Designing an antibody Fv against L-fucose mutarotase

How does an antibody hold a surface where acidic side chains, arginines, exposed backbone and small nonpolar patches lie close together? That is the problem posed by this site on L-fucose mutarotase from Bacteroidota.

Here is the target: MQRFVLTLDLVDDPGLIERYLEAHRNIWPEIPAGIREVGITGMDIYRDGNRLVMIMQMPDSIDCDAAMERLATLPRQAEWEEFVGQFQQCDPGSTSAGKWRQMNRIFELPSPHNTSNNNNNDDHGK

And here is our starting Fv: VH: QVQLVQSGAEVKKPGASVKVSCKAFGYTFTDHRIHWVRQAPGQGLEWVGWIFPRFGKTNYAQKFQGRVTMTRDTSISTAYMELSRLRSDDTAVYYCARSGSKPGSLDIWGQGTMVTVSS VL: DIQMTQSPSSVSASVGDRVTIACRASESLMGRLNWYQQRPGKAPQLLIYAKSKLQSGVPSRFSGSGSGTDFTLTINSLQPEDFATYYCQQSTSYEFTFGGGTKLEIK

Backbone model:
């Protein structure tokens, strides 16, 4: 399972922020349909003030670059990107692939698997 | 026709500040981020940061945080980069560059401004 | 931030040769990799954006490929004007970073 953590700033205007939230509460049905079609299995968007954080998930077998490029061609995706662009701090004509920045992971909890081993106690792995 | 024109070369002493200008022509200045990228003599490219002229929002490389200030004047389509507490290793050509219609790509570059820091 | 490693740091080649330049990122770029050409004494110029898309006005002998963390720039049938330094650059993360450059010299 691949996981991507992305960020994007909204225009810092309470009215525009509210309209952005409403657009997602009543999201155009083509948008989640296209997201699922390209193999995205999870997508959550969180807000703190004008900053958004997206957590996106897909199987390791999916090429993320190809999935995002294909998504941009599916029904109403380009229309949606233009529509939501008015609420976002983004360059004109940009798509999701260009709008959202990947956050740096500064810590990952190490695996609990400590090898057993030649130098230590018995190894019970398979 | 689309172009960025930068201010002229500067010679500064250590501890001083420098302010470089970047004037945009042939496009809507407020629609595109302006990035600053520097290049020390004989070295590679180093990203300094960007400013989004419409909103005035900036984003600086951590290395320059606290020493760089990016501003703009939308009435004259001009972006500025000010670097303070100059050191000899700040000697470089400083470029401004526009973020293109594909965000994150730098499609138009200024001619560069040589900043020399010497005692 | 995302570390960008270019190889080789320099290459000597003849007009007509095929040259391949590699760029590796410390994290997946989601296809947000760009290539620039810088001729001596000139500002950089955008060659390729989104890993494989040719900027307007760039000759078709240039191509880009790759995915994830590994990307390549290929120059087919090298021309005299192609002797320059080439940089990759990622635009995925908060801080943009460039590779160290690959200097292409005439043999």
């Amino acid at each position: 399972m691949q996981r991507f953590v992305l960020t994007l700033d909204l225009v810092d205007d309470p009215g525009l922020i509210e309209r952005y939230l409403e657009a997602h509460r009543n999201i155009w049905p083509e948008i989640p349909a296209g997201i699922r079609e390209v193999g995205i299995t999870g997508m959550d968007i969180y807000r703190d003030g004008n900053r958004l954080v997206m957590i996106m998930q897909m199987p390791d077998s999916i090429d993320c670059d190809a999935a995002m490029e294909r998504l941009a061609t599916l029904p109403r995706q380009a229309e949606w990107e233009e529509f939501v662009g008015q609420f976002q701090q983004c360059d004109p004509g940009s798509t999701s692939a260009g709008k959202w920045r990947q956050m740096n992971r500064i810590f990952e909890l190490p695996s609990p698997h400590n090898t057993s081993n030649n130098n230590n106690n018995d190894d019970h792995g398979k | 026709q689309v172009q960025l024109v930068q201010s002229g070369a500067e010679v500064k002493k250590p501890g001083a500040s420098v302010k470089v200008s970047c004037k945009a022509f042939g496009y809507t200045f407020t629609d595109h981020r302006i990035h600053w990228v520097r290049q020390a003599p004989g070295q590679g490219l180093e990203w300094v940061g960007w400013i989004f002229p419409r909103f005035g929002k900036t984003n600086y490389a951590q290395k320059f945080q606290g020493r760089v200030t990016m501003t703009r004047d939308t009435s004259i389509s001009t972006a500025y980069m000010e670097l303070s507490r100059l050191r000899s290793d700040d000697t470089a050509v400083y470029y401004c560059a526009r973020s293109g219609s594909k965000p994150g790509s730098l499609d138009i570059w200024g001619q560069g401004t040589m900043v020399t820091v010497s005692s | 931030d995302i570390q960008m490693t270019q190889s080789p740091s320099s290459v000597s080649a003849s007009v007509g040769d095929r040259v391949t330049i590699a760029c590796r990122a410390s994290e997946s770029l989601m296809g947000r990799l760009n290539w620039y050409q810088q001729r001596p004494g000139k500002a950089p110029q955008l060659l390729i954006y989104a890993k494989s898309k040719l900027q307007s006005g760039v000759p078709s002998r240039f191509s880009g490929s790759g995915s994830g963390t590994d990307f390549t720039l290929t120059i087919n049938s090298l021309q005299p004007e192609d002797f320059a330094t080439y940089y990759c650059q990622q635009s995925t993360s908060y801080e943009f970073t460039f590779g160290g450059g690959t200097k292409l010299e005439i043999k």

Every structure and binding change we discuss is a computational prediction, not an observation. Residues are numbered sequentially along each chain, without an antibody scheme. Each variant is built on, and compared with, the best design so far, which we call the template.

1. We begin with light-chain S28V + R32Y. Ser28 grazes target Gln102, while Arg32 hydrogen-bonds to the backbone of target Ala97 and Trp100. Relative to the template, the pair makes the predicted interaction weaker. No reliable pose emerges. Losing arginine's hydrogen bonds is a plausible cause, though we cannot separate the two changes.

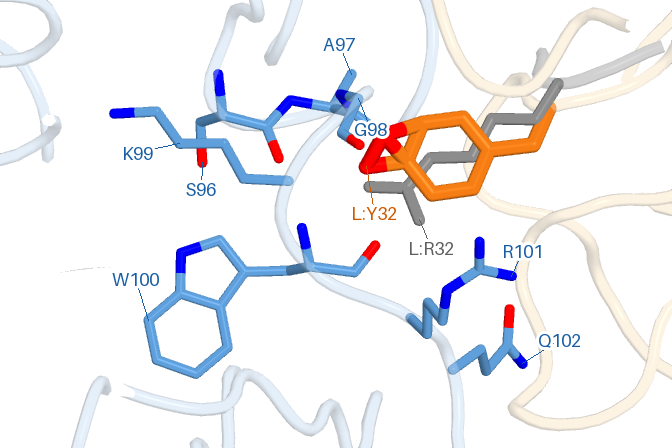
Light-chain R32Y near target Ala97 and Trp100, with the old side chain gray, the new one orange and target residues blue. In every panel, a dashed line is a polar contact in that particular model; a bond that most other predictions lack is treated as absent in the text.

2. Next comes heavy-chain F55Y + G100S. Phe55 rests against target Val11 and Gln89, and Gly100 just reaches target Asp91. The computed call on binding is favorable, so this becomes the template. Tyrosine keeps the same packing and serine remains at the margin, so the contacts do not explain the gain.

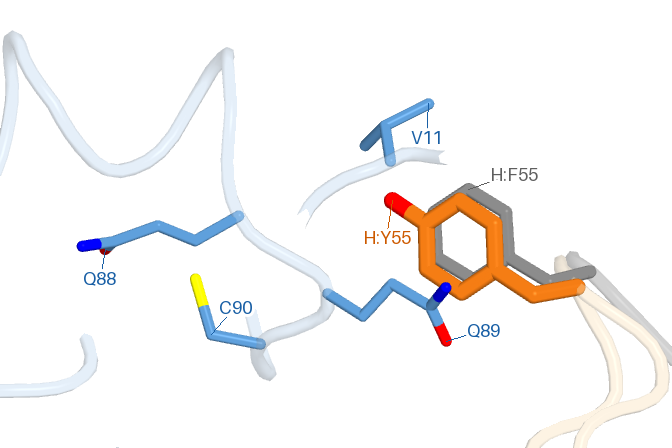
Heavy-chain F55Y beside target Val11 and Gln89.

3. Now consider heavy-chain R33N + light-chain K51N. Arg33 pairs with target Asp91 and bonds to the backbone of target Gln89, while Lys51 pairs with target Asp65. The modelled interaction loses a great deal of strength against the template. We have no dependable structure, but removing two positive partners of acidic groups is a likely reason.

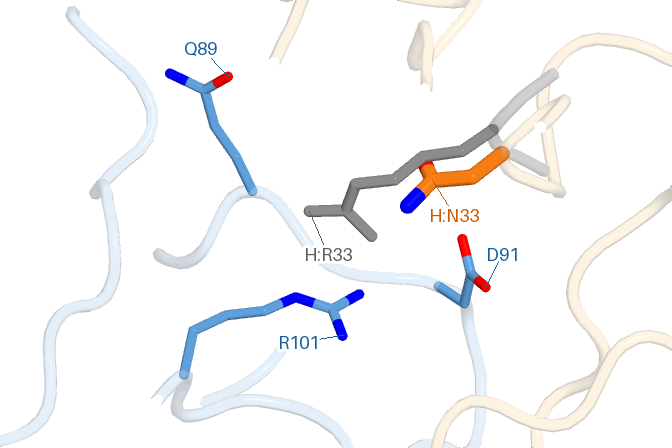
Heavy-chain R33N with target Gln89, Asp91 and Arg101.

4. Heavy-chain D31I replaces an aspartate lying against target Pro92. The prediction is that it likely disfavors complex formation. Isoleucine might seem a natural partner for a proline ring, and without a trustworthy pose the loss remains unexplained.

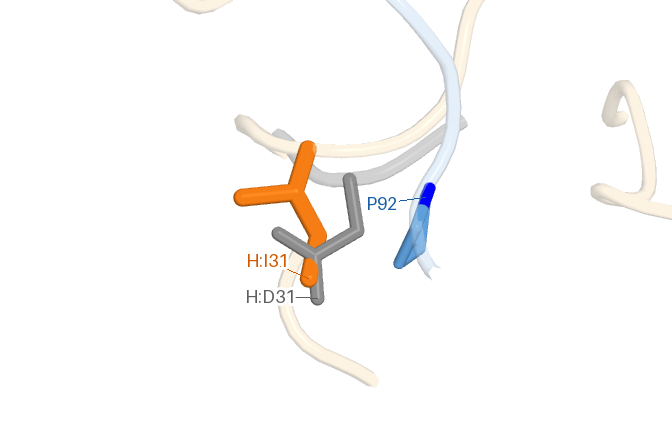
Heavy-chain D31I next to target Pro92.

5. Take heavy-chain Y55R + light-chain T92L. Tyr55 covers target Val11 and Gln89, and Thr92 sits against target Gln102, their backbones hydrogen-bonded. Following these changes, the complex shows severely impaired predicted binding. Its geometry is uncertain. Arginine may replace a packing ring poorly, or leucine may crowd the backbone pairing.

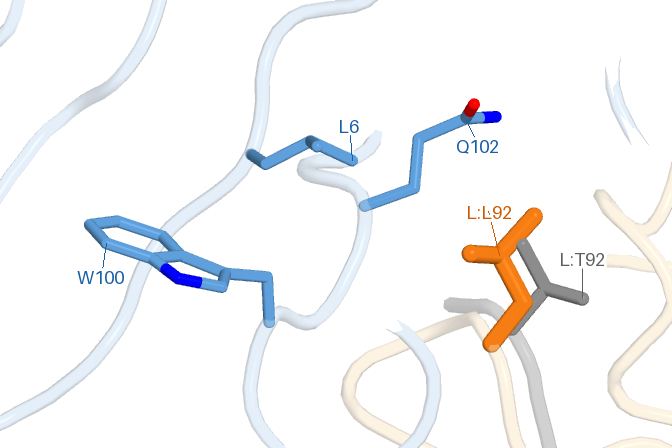
Light-chain T92L with target Leu6, Trp100 and Gln102.

6. Heavy-chain F52N exchanges a ring that leans on target Gln89 and Cys90 for a small amide. This makes the computed interaction much weaker than the template's. The antibody cannot be placed with confidence, but this single change suggests that the ring's broad surface matters.

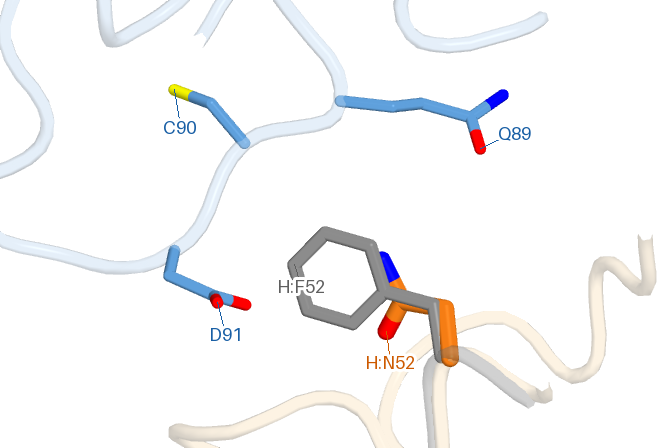
Heavy-chain F52N beside target Gln89, Cys90 and Asp91.

7. Heavy-chain P103N alters a CDR-H3 proline that only brushes target Ala97 and Gly98. The predicted effect is strongly favorable, and we have a new template. Asn103 itself hardly reaches the target. Elsewhere, heavy-chain Phe52 and Ser101 settle against target Asp91, and the backbone of heavy-chain Lys102 bonds to target Thr95. Meanwhile Asp91 loses its polar links to heavy-chain Arg33 and Ser99, and light-chain Gly31 releases target Asp65. Removing proline's constraint probably lets the loop fit better.

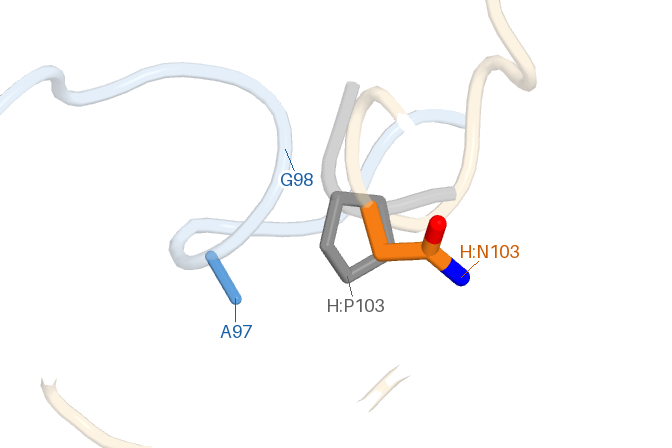
Heavy-chain P103N near target Ala97 and Gly98.

8. We turn to heavy-chain K57Q + light-chain Y94H. Lys57 forms a salt bridge with target Asp9, close to the like charge of target Arg51, and Tyr94 contacts target Thr7 and Arg101. The predicted interaction loses strength against the template. Gln57 now hydrogen-bonds to Asp9, while His94 bonds to Thr7 and still meets Arg101. These bonds may not repay the loss of a charge pair and a larger ring.

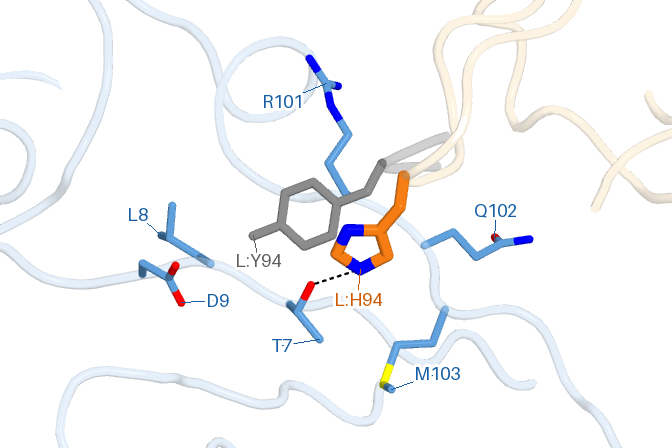
Light-chain Y94H with target Thr7 and Arg101.

9. In heavy-chain F52Y + S101G, the old phenylalanine touches target Cys90 and Asp91, and the serine also lies against Asp91. The pair is expected to disfavor complex formation. Tyr52 adds a hydrogen bond to the Cys90 backbone, but Gly101 merely skims the target, and heavy-chain Lys102 loses its bond to target Thr95. Glycine may loosen the loop.

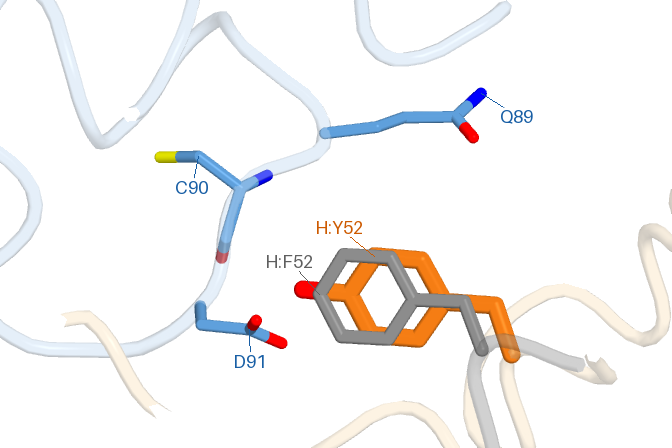
Heavy-chain F52Y alongside target Gln89, Cys90 and Asp91.

10. Next is heavy-chain Y55F + light-chain M30L. Tyr55 contacts target Val11 and Gln89, and Met30 lies across target Phe4, Leu6 and Cys64. With these changes, the modelled complex shows impaired binding. Phe55 keeps both neighbors, but Leu30 misses Leu6. Methionine's longer reach may suit this nonpolar patch, although the lost tyrosine hydroxyl could also contribute.

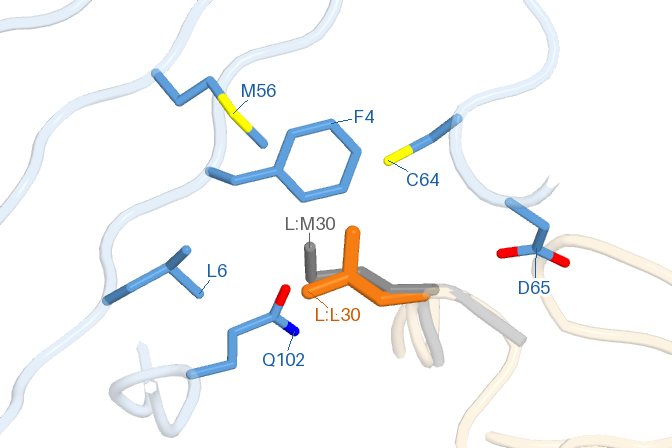
Light-chain M30L among target Phe4, Leu6 and Cys64.

11. Light-chain R32P replaces the arginine that rests on target Ala97 and bonds to the backbone of target Trp100. Relative to the template, it makes the predicted interaction far weaker. No convincing pose results. Proline cannot donate that hydrogen bond, and it may also distort CDR-L1.

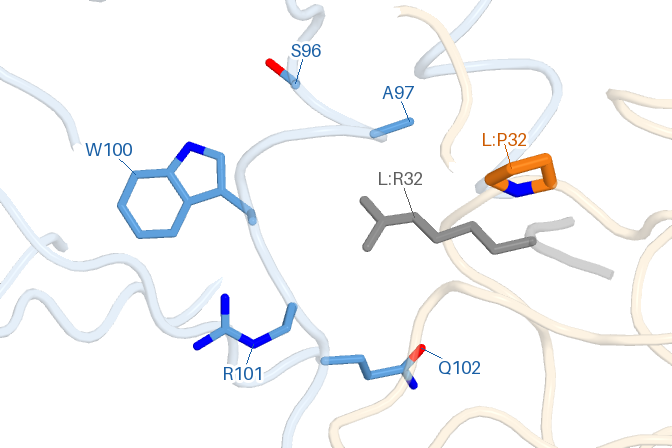
Light-chain R32P near target Ala97, Trp100 and Arg101.

12. Consider heavy-chain F52N + light-chain S93Y. Phe52 meets target Cys90 and Asp91, while Ser93 lightly touches target Arg101, Gln102 and Asn104. The computed call is strongly unfavorable. Tyr93 gains a hydrogen bond to Gln102 and contact with target Met103, but Asn52 holds nothing consistently. Given variant 6, the missing heavy-chain ring is the likelier cause.

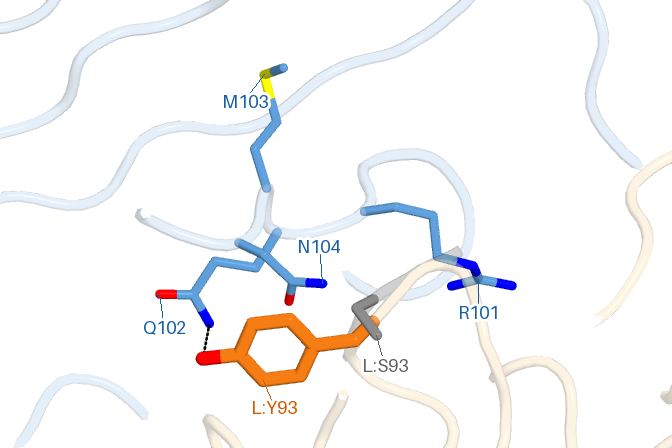
Light-chain S93Y beside target Gln102 and Met103.

13. Now we have heavy-chain F52Y + light-chain Y94W. Phe52 again starts against target Cys90 and Asp91, and Tyr94 against target Thr7 and Arg101. The predicted interaction gains strength over the template, and both changes carry forward. Tyr52 hydrogen-bonds to the backbones of Cys90 and Asp91 and to the Asp91 side chain, while Trp94 lies against Arg101. Since F52Y also appears in variant 9, the benefit may come from the broader tryptophan ring, or from the hydroxyl when heavy-chain Ser101 is retained.

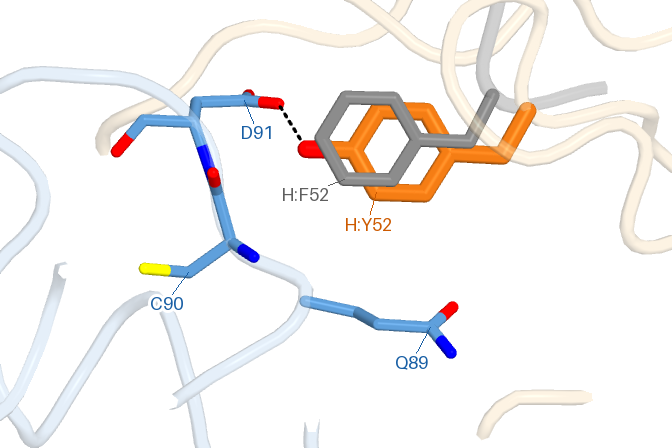
Heavy-chain F52Y with target Gln89, Cys90 and Asp91.

14. Heavy-chain Y52H + light-chain W94E changes the tyrosine bonded to target Cys90 and Asp91 and the tryptophan on target Arg101. Afterward, the complex shows reduced predicted binding. His52 keeps only a hydrogen bond to Asp91, and heavy-chain Ser101 loses its own. Glu94 touches target Thr7 and Arg101 and pairs with target Arg51. That salt bridge apparently cannot offset the lost aromatic surface and backbone bonds.

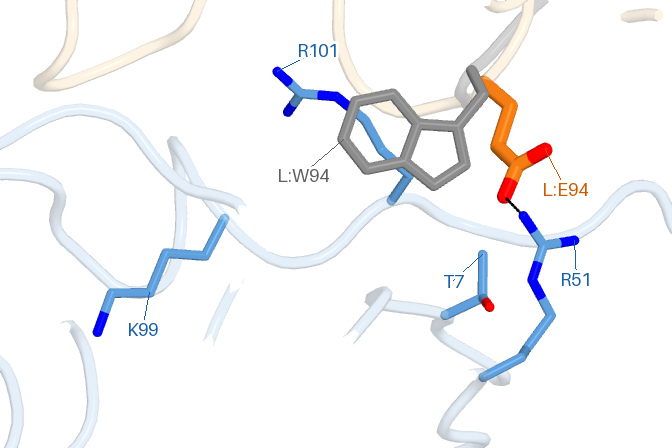
Light-chain W94E with target Thr7, Arg51 and Arg101.

The best design is therefore variant 13, carrying heavy-chain F52Y + F55Y + G100S + P103N and light-chain Y94W. Its interface is confidently modelled, and its predicted binding is far better than that of the starting Fv.

Its sequence is: VH: QVQLVQSGAEVKKPGASVKVSCKAFGYTFTDHRIHWVRQAPGQGLEWVGWIYPRYGKTNYAQKFQGRVTMTRDTSISTAYMELSRLRSDDTAVYYCARSSSKNGSLDIWGQGTMVTVSS VL: DIQMTQSPSSVSASVGDRVTIACRASESLMGRLNWYQQRPGKAPQLLIYAKSKLQSGVPSRFSGSGSGTDFTLTINSLQPEDFATYYCQQSTSWEFTFGGGTKLEIK

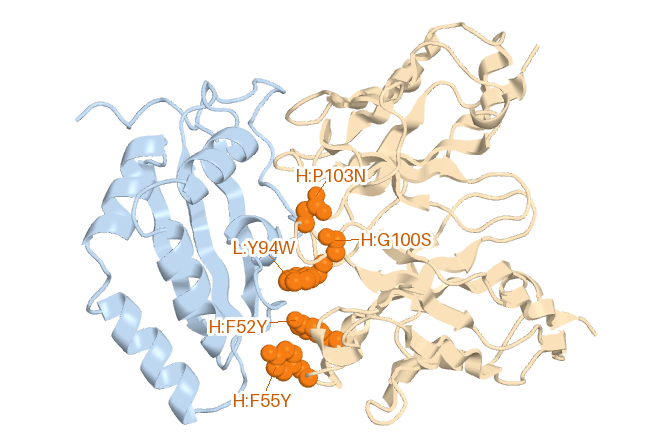
The whole final complex, with the target pale blue, the binder pale orange and side chains that differ from the start as orange spheres.

So what does this target want? On the heavy chain, the predictions favor aromatic rings at 52 and 55, both tyrosines in the best combination, against target Val11 and the Gln89 to Asp91 loop. They also favor heavy-chain Ser101 beside that aspartate, and asparagine over proline at 103.

On the light chain, they favor flexible, nonpolar Met30 on the patch around target Phe4, Arg32 donating hydrogen bonds to target backbone, compact Thr92 against target Gln102, and a large ring at 94 on target Arg101. Light-chain Lys51 and Lys53 supply positive charge for target Asp63, Asp65 and Glu69. Several of these preferences rest on paired changes or on contacts alone.

The clearest things to avoid are asparagine at heavy-chain 52, proline at light-chain 32 and, less severely, isoleucine at heavy-chain 31. More broadly, the predictions discourage giving up a well-seated ring for a new polar contact.